Antibody Fv design against a VOC domain-containing protein

The target is a VOC domain-containing protein: MIEALHHIQIAMPKGQEDIARDFYCGILGFVEVPKPDVLQGRGGVWFEAGQVRLHLGVEDPFVPAKKAHPGFQVASLDKVVRELRAHDLEVSGGDDLPDLKRVYIADPFGNRIELLELL

The starting Fv, numbered sequentially along each chain, is: VH: EVQLVESGGGLVQPGGSLRLSCAASGFTFSNYFMNWVRQAPGKGLEWVGEILLKVLGNTTHYAESVKGRFTISRDDSKNSLYLQMNSLKTEDTAVYYCARTVGYRRLFTKKPDTGEPWGQGTTVTVSS VL: DIVMTQTPLSLSVTPGQPASISCKSSQSLVLLNGLTLLNWVLQKPGQSPQRLIYEASKRASGVPDRFSGSGSGTDFTLKISRVEAEDVGVYYCMQDRDILTFGQGTKLEIK

Every structure and binding outcome here is a computed prediction, and nothing has been measured.

Trial 1 makes heavy-chain L56->F + G103->W + R105->N. The leucine rests against target L77 and V81, while the glycine grazes target A86 and the arginine grazes target H87 and D88. The variant is predicted to bind far more weakly, so the starting design remains the baseline. It cannot be placed reliably on the target. The added aromatic bulk may not fit, but no single replacement can be blamed.

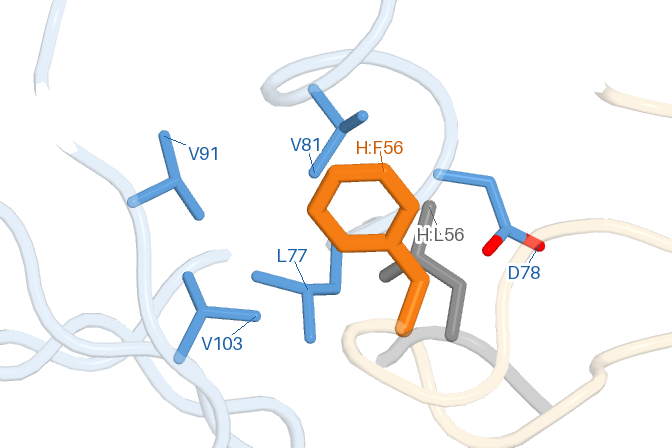
Heavy-chain L56->F, with the old side chain in gray, the new one in orange, and target L77, D78, V81, V91 and V103 in blue. Dashes in these pictures mark polar contacts in a single prediction; the text goes by what most predictions agree on, which may be fewer bonds.

Trial 2 combines heavy-chain E50->D + R105->Y + light-chain D98->W. The original acids form salt bridges with target R82, and the arginine lightly touches target H87 and D88. The modelled interface deteriorates sharply, and no dependable binding geometry emerges. Shortening one acid and removing the other probably leaves the charge of target R82 poorly compensated, though the tyrosine may also contribute.

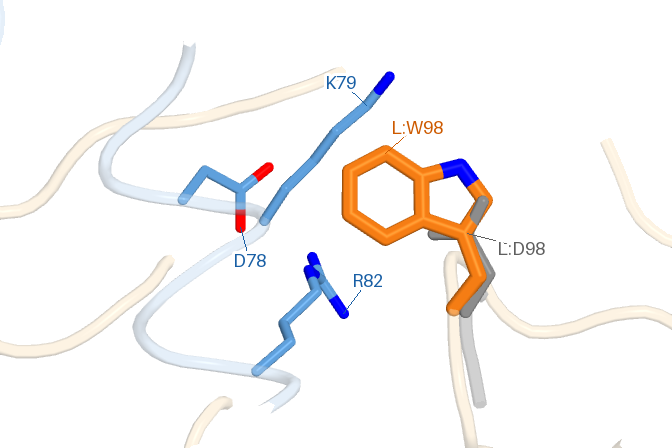
Light-chain D98->W beside target D78, K79 and R82.

Trial 3 is heavy-chain L107->F, at a CDR-H3 leucine that lies against target I27. The predicted effect is positive, and the replacement enters the baseline. Phenylalanine keeps that contact and also reaches target D22, F23 and P108, although heavy-chain F108 loses touch with target F23. The broader ring seems to fill a largely hydrophobic patch that leucine only partly covers.

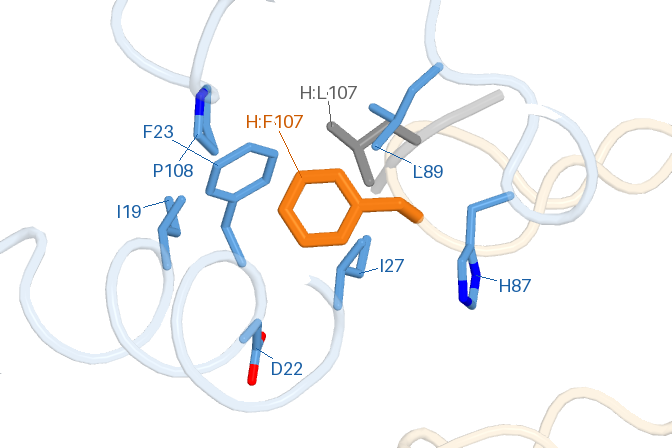
Heavy-chain L107->F among target D22, F23, I27, L89 and P108.

Trial 4 makes heavy-chain G103->T + R106->S + K110->G. The glycine and lysine have no consistent target contact in the baseline, and the arginine only brushes target H87. The set is predicted to stabilize the complex, and all three replacements are carried forward.

Heavy-chain T103 hydrogen-bonds to the backbone of target R85 and lies against target H87 and D88, whereas the new serine makes only glancing contact and the new glycine no lasting one. Heavy-chain R105 gains a backbone hydrogen bond with target A86, and light-chain N33 bonds to target H87 as light-chain L31 loses contact with it. Threonine's short polar side chain plausibly suits this exposed backbone, but the other replacements may help by reshaping CDR-H3.

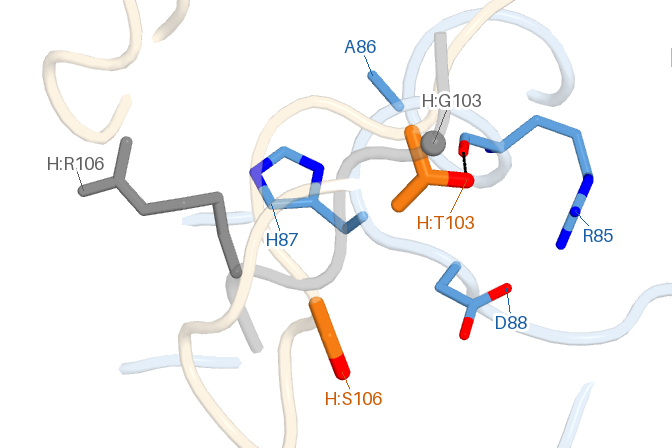
Heavy-chain G103->T + R106->S alongside target R85, A86, H87 and D88.

Trial 5 pairs heavy-chain Y32->W + V55->H. The tyrosine skims target R85 and D88, and the valine sits against target S92, G93 and V103. Predicted binding is much weaker, and the pair is dropped. The variant's position is too uncertain to read contacts from. Histidine may be too large or polar for the valine's place, or tryptophan may crowd CDR-H1.

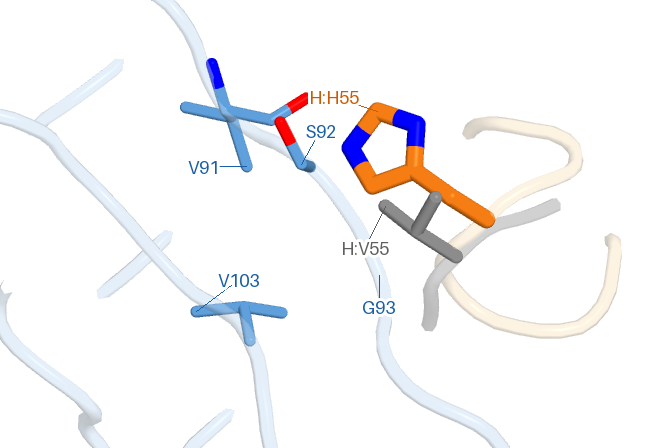
Heavy-chain V55->H near target V91, S92, G93 and V103.

Trial 6 is light-chain N33->S in CDR-L1, where asparagine touches target G26 and hydrogen-bonds to target H87. Predicted binding is essentially unchanged, and the baseline keeps asparagine. Serine still bonds to target H87, now rests against it, and makes a backbone hydrogen bond with target G26, while heavy-chain T103 loses its contact with target H87. Either small polar residue appears to serve.

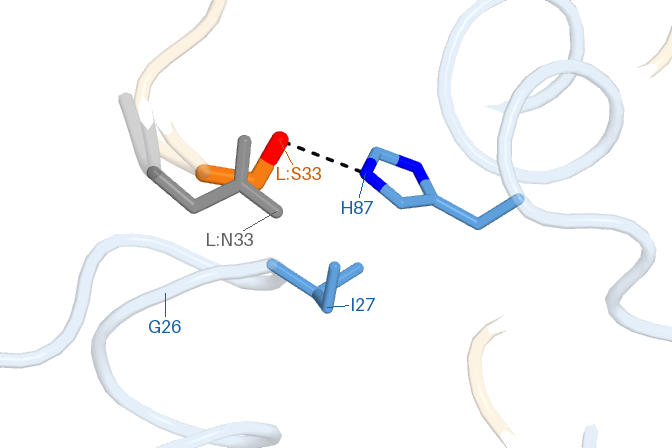
Light-chain N33->S with target G26, I27 and H87.

Trial 7 is light-chain I99->P, at a CDR-L3 residue in marginal contact with target R82. The variant is predicted to bind more weakly and is set aside. Proline touches that arginine just as lightly, so the contacts do not explain the result. Its constrained backbone might disturb the loop next to light-chain D98.

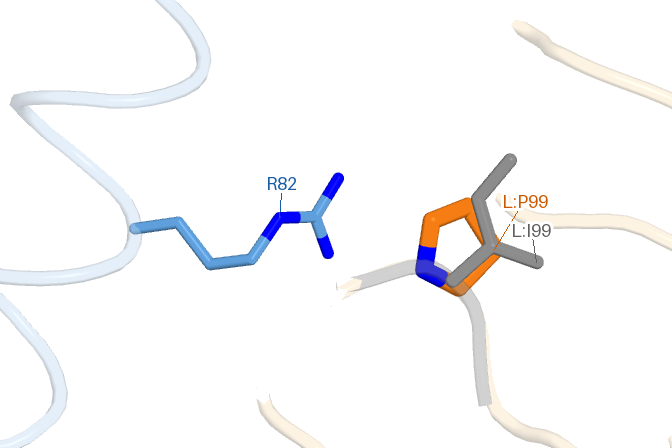
Light-chain I99->P beside target R82.

Trial 8 makes heavy-chain Y104->L + R105->T. Both original residues hydrogen-bond through their backbones to the backbone of target A86. The predicted effect is strongly negative, and the baseline stands.

Leucine rests against target A86, but the backbone bonds disappear and the new threonine has no stable contact. Heavy-chain T103 also loses its hold on target R85 and H87, and heavy-chain F107 loses a backbone bond with target H87. The original side chains probably support the loop shape that lines these bonds up.

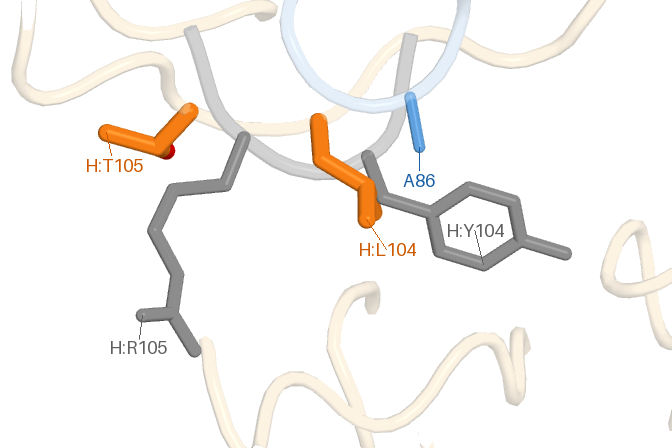
Heavy-chain Y104->L + R105->T around target A86.

Trial 9 combines heavy-chain T103->K + R105->M + light-chain I99->W. The threonine bonds to the backbone of target R85 and contacts target H87 and D88, the arginine shares a backbone bond with target A86, and the isoleucine grazes target R82. The combination is predicted to destabilize the complex greatly and is not kept.

Lysine forms a salt bridge with target D88, and some neighboring contacts appear, but methionine and tryptophan hardly engage the target. Heavy-chain positions 104 and 105 lose their backbone bonds to target A86. The new charge pair apparently cannot make up for the disrupted hydrogen bonding.

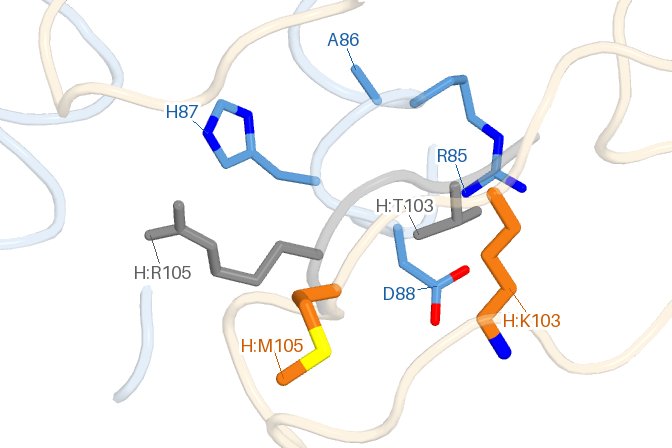
Heavy-chain T103->K + R105->M with target R85, A86, H87 and D88.

Trial 10 is heavy-chain S106->A, at a serine that only skims target H87 and D88. The modelled interface deteriorates severely, so serine stays. Alanine settles against target D88, while heavy-chain T103 loses its bond to target R85 and its contact with target H87. Since only a hydroxyl is removed, serine probably helps to position the loop despite making little contact itself.

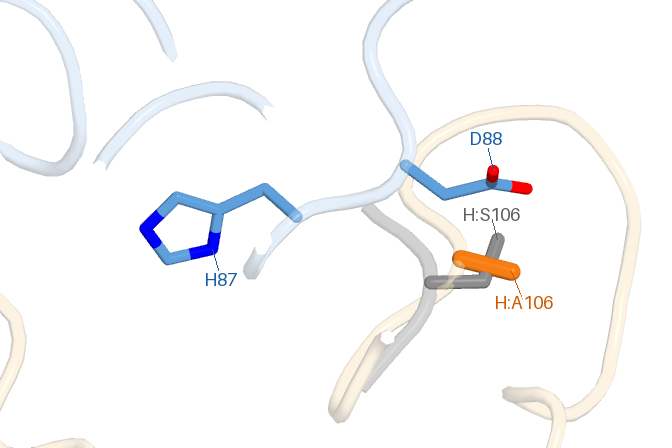
Heavy-chain S106->A next to target H87 and D88.

Trial 11 pairs heavy-chain L56->K + V102->K. The leucine contacts target L77 and V81, and the valine just reaches target A86. This variant is predicted to bind much more weakly and is discarded. No trustworthy arrangement of the complex emerges. Burying a charge against the leucine's nonpolar partners is a likely cost, though the lysine in CDR-H3 could also be responsible.

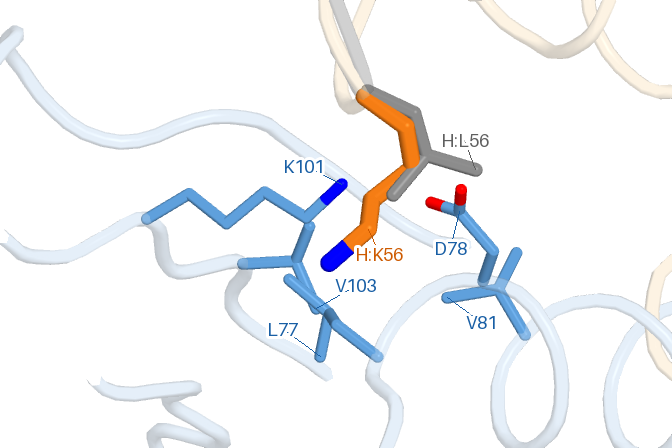
Heavy-chain L56->K, with the variant overlaid on the baseline pose, near target L77, D78, V81, K101 and V103.

Trial 12 makes heavy-chain L56->Y + light-chain I99->W. The leucine covers target L77 and V81, and the isoleucine lies at the edge of target R82. The predicted effect is large and negative, leaving the baseline as it is. The antibody's placement is again unreliable. Tyrosine may overfill the leucine's site, as phenylalanine may in trial 1, but neither is tested alone.

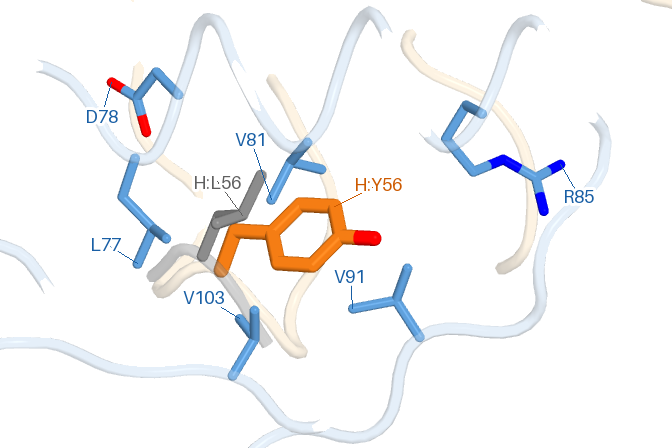
Heavy-chain L56->Y among target L77, D78, V81, R85, V91 and V103.

Trial 13 makes heavy-chain N31->Q + G57->R. The asparagine's backbone hydrogen-bonds to target R85, and the glycine has no persistent contact. The variant is predicted to bind more tightly and becomes the baseline.

Glutamine retains the bond to target R85, lies against target E90 and bonds to the backbone of target V91. Arginine reaches from CDR-H2 to bond with the backbone of target L97 and L100. Longer polar side chains seem to extend the interface without disturbing it, although their separate contributions are unknown.

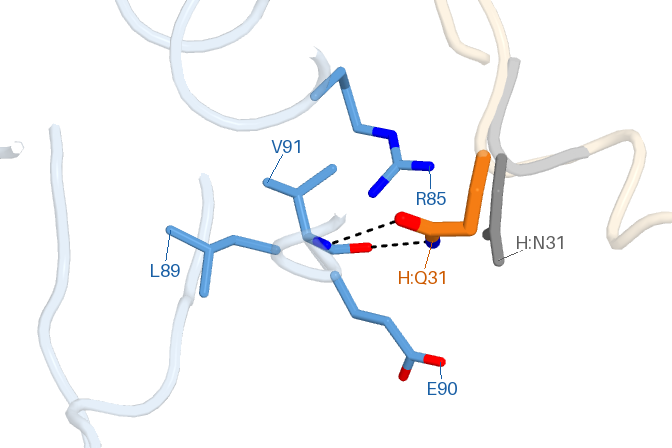
Heavy-chain N31->Q beside target R85, L89, E90 and V91.

Trial 14 is heavy-chain F108->H, at a ring that leans on target P108. The predicted effect is neutral, and phenylalanine is retained. Histidine makes only faint contact with target L89, while the salt bridge from light-chain D98 to target R82, absent in the baseline model, returns. The phenylalanine's contact may be dispensable, or the two changes may offset each other.

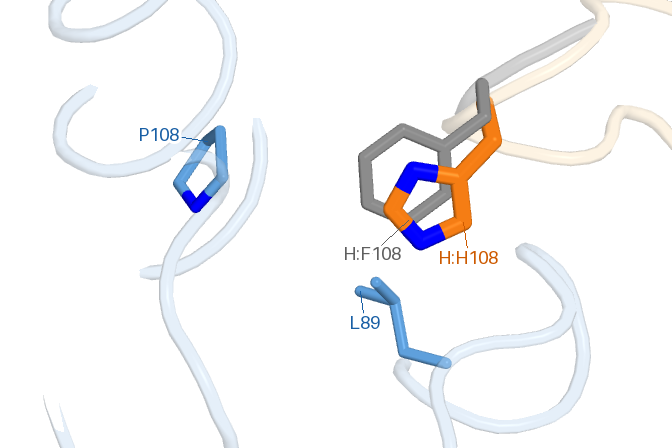
Heavy-chain F108->H with target L89 and P108.

Trial 15 pairs heavy-chain Q31->N + T103->D. The glutamine engages target R85, E90 and V91, and the threonine bonds to the backbone of target R85 while touching target H87 and D88. The pair is predicted to destabilize the complex substantially and is not adopted.

Asparagine keeps only the bond to target R85. Aspartate trades the threonine's contacts for a salt bridge with that arginine, but sits close to the like charge of target D88. Repulsion and lost hydrogen bonds probably outweigh both the bridge and the packing gained elsewhere.

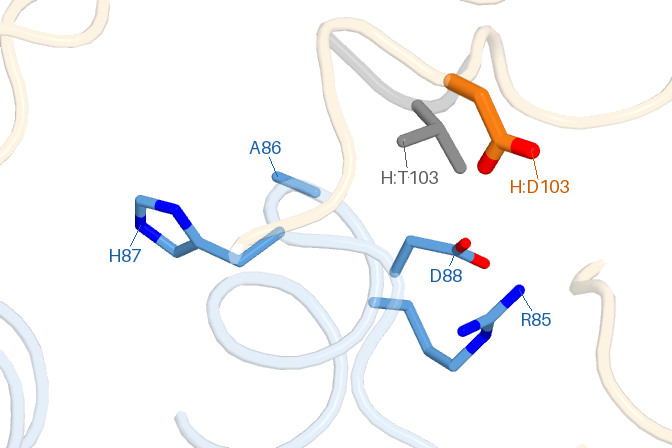
Heavy-chain T103->D near target R85, A86, H87 and D88.

Trial 16 pairs heavy-chain Q31->N + T103->R, again replacing the glutamine at target R85, E90 and V91 and the threonine at target R85, H87 and D88. The modelled interface deteriorates, and the baseline is unchanged.

Asparagine again misses target E90 and V91. Arginine preserves the bond to the backbone of target R85, but approaches that residue's positive charge and gives up the contacts with target H87 and D88. The surviving bond may explain why the loss is smaller than with aspartate.

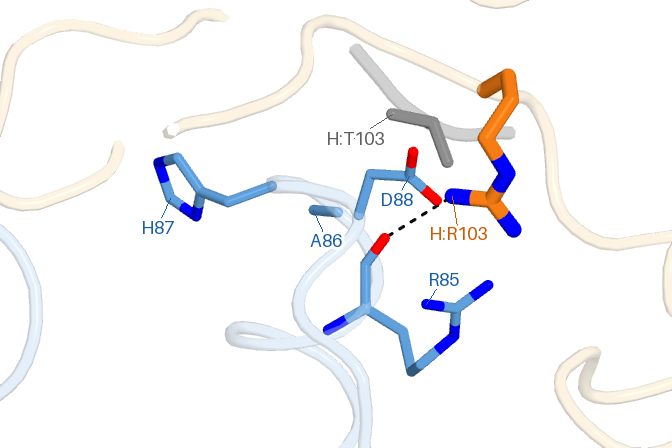
Heavy-chain T103->R near target R85, A86, H87 and D88.

Trial 17 combines heavy-chain L56->S + R105->L + light-chain N33->T. The leucine lies on target L77 and V81, the arginine shares a backbone bond with target A86, and the asparagine meets target G26 and H87. Binding is predicted to be far weaker, and none of the replacements is kept.

Serine merely grazes target D78, the new leucine meets target V91, and threonine moves to target L84, R85 and A86. Heavy-chain Y104 loses its backbone bond to target A86. These changed partners suggest that the antibody has shifted, perhaps through losing a hydrophobic anchor or altering CDR-H3.

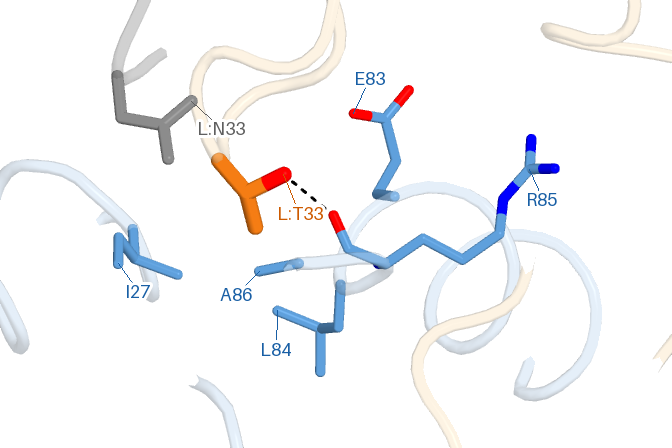
Light-chain N33->T, with the baseline antibody overlaid on the new pose, near target I27, E83, L84, R85 and A86.

The best design overall is the baseline from trial 13, carrying heavy-chain N31->Q + G57->R + G103->T + R106->S + L107->F + K110->G and the original light chain. Its interface is modelled with confidence, and it is predicted to bind far more tightly than the starting design.

Its sequence is: VH: EVQLVESGGGLVQPGGSLRLSCAASGFTFSQYFMNWVRQAPGKGLEWVGEILLKVLRNTTHYAESVKGRFTISRDDSKNSLYLQMNSLKTEDTAVYYCARTVTYRSFFTGKPDTGEPWGQGTTVTVSS VL: DIVMTQTPLSLSVTPGQPASISCKSSQSLVLLNGLTLLNWVLQKPGQSPQRLIYEASKRASGVPDRFSGSGSGTDFTLKISRVEAEDVGVYYCMQDRDILTFGQGTKLEIK

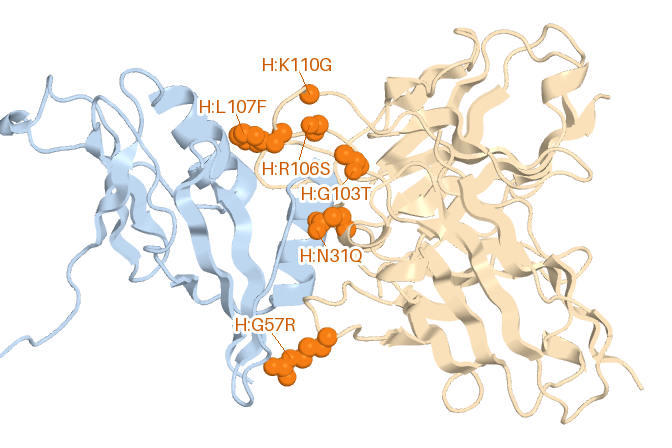
The whole final complex, with the target in pale blue, the antibody in pale orange and the side chains that differ from the start as orange spheres.

The predictions favor a binder that covers the target's hydrophobic patches and hydrogen-bonds to its exposed backbone. That means an aromatic ring at heavy-chain 107 against target F23, I27 and P108, aliphatic residues at heavy-chain 55 and 56, and an acid at heavy-chain 50 facing target R82. Along target R85 to D88, they favor the small hydroxyl side chains of heavy-chain T103 and S106, with Y104 and R105 retained between them. Long hydrogen-bond donors at heavy-chain 31 and 57 help as a pair, while light-chain 33 accepts asparagine or serine and heavy-chain 108 accepts phenylalanine or histidine.

The clearest things to avoid are alanine at heavy-chain 106 and proline at light-chain 99, each disfavored on its own. On the evidence of combined replacements, the predictions also disfavor either charge at heavy-chain 103, aromatic or polar residues at heavy-chain 56, replacing heavy-chain R105, and weakening the acids around target R82.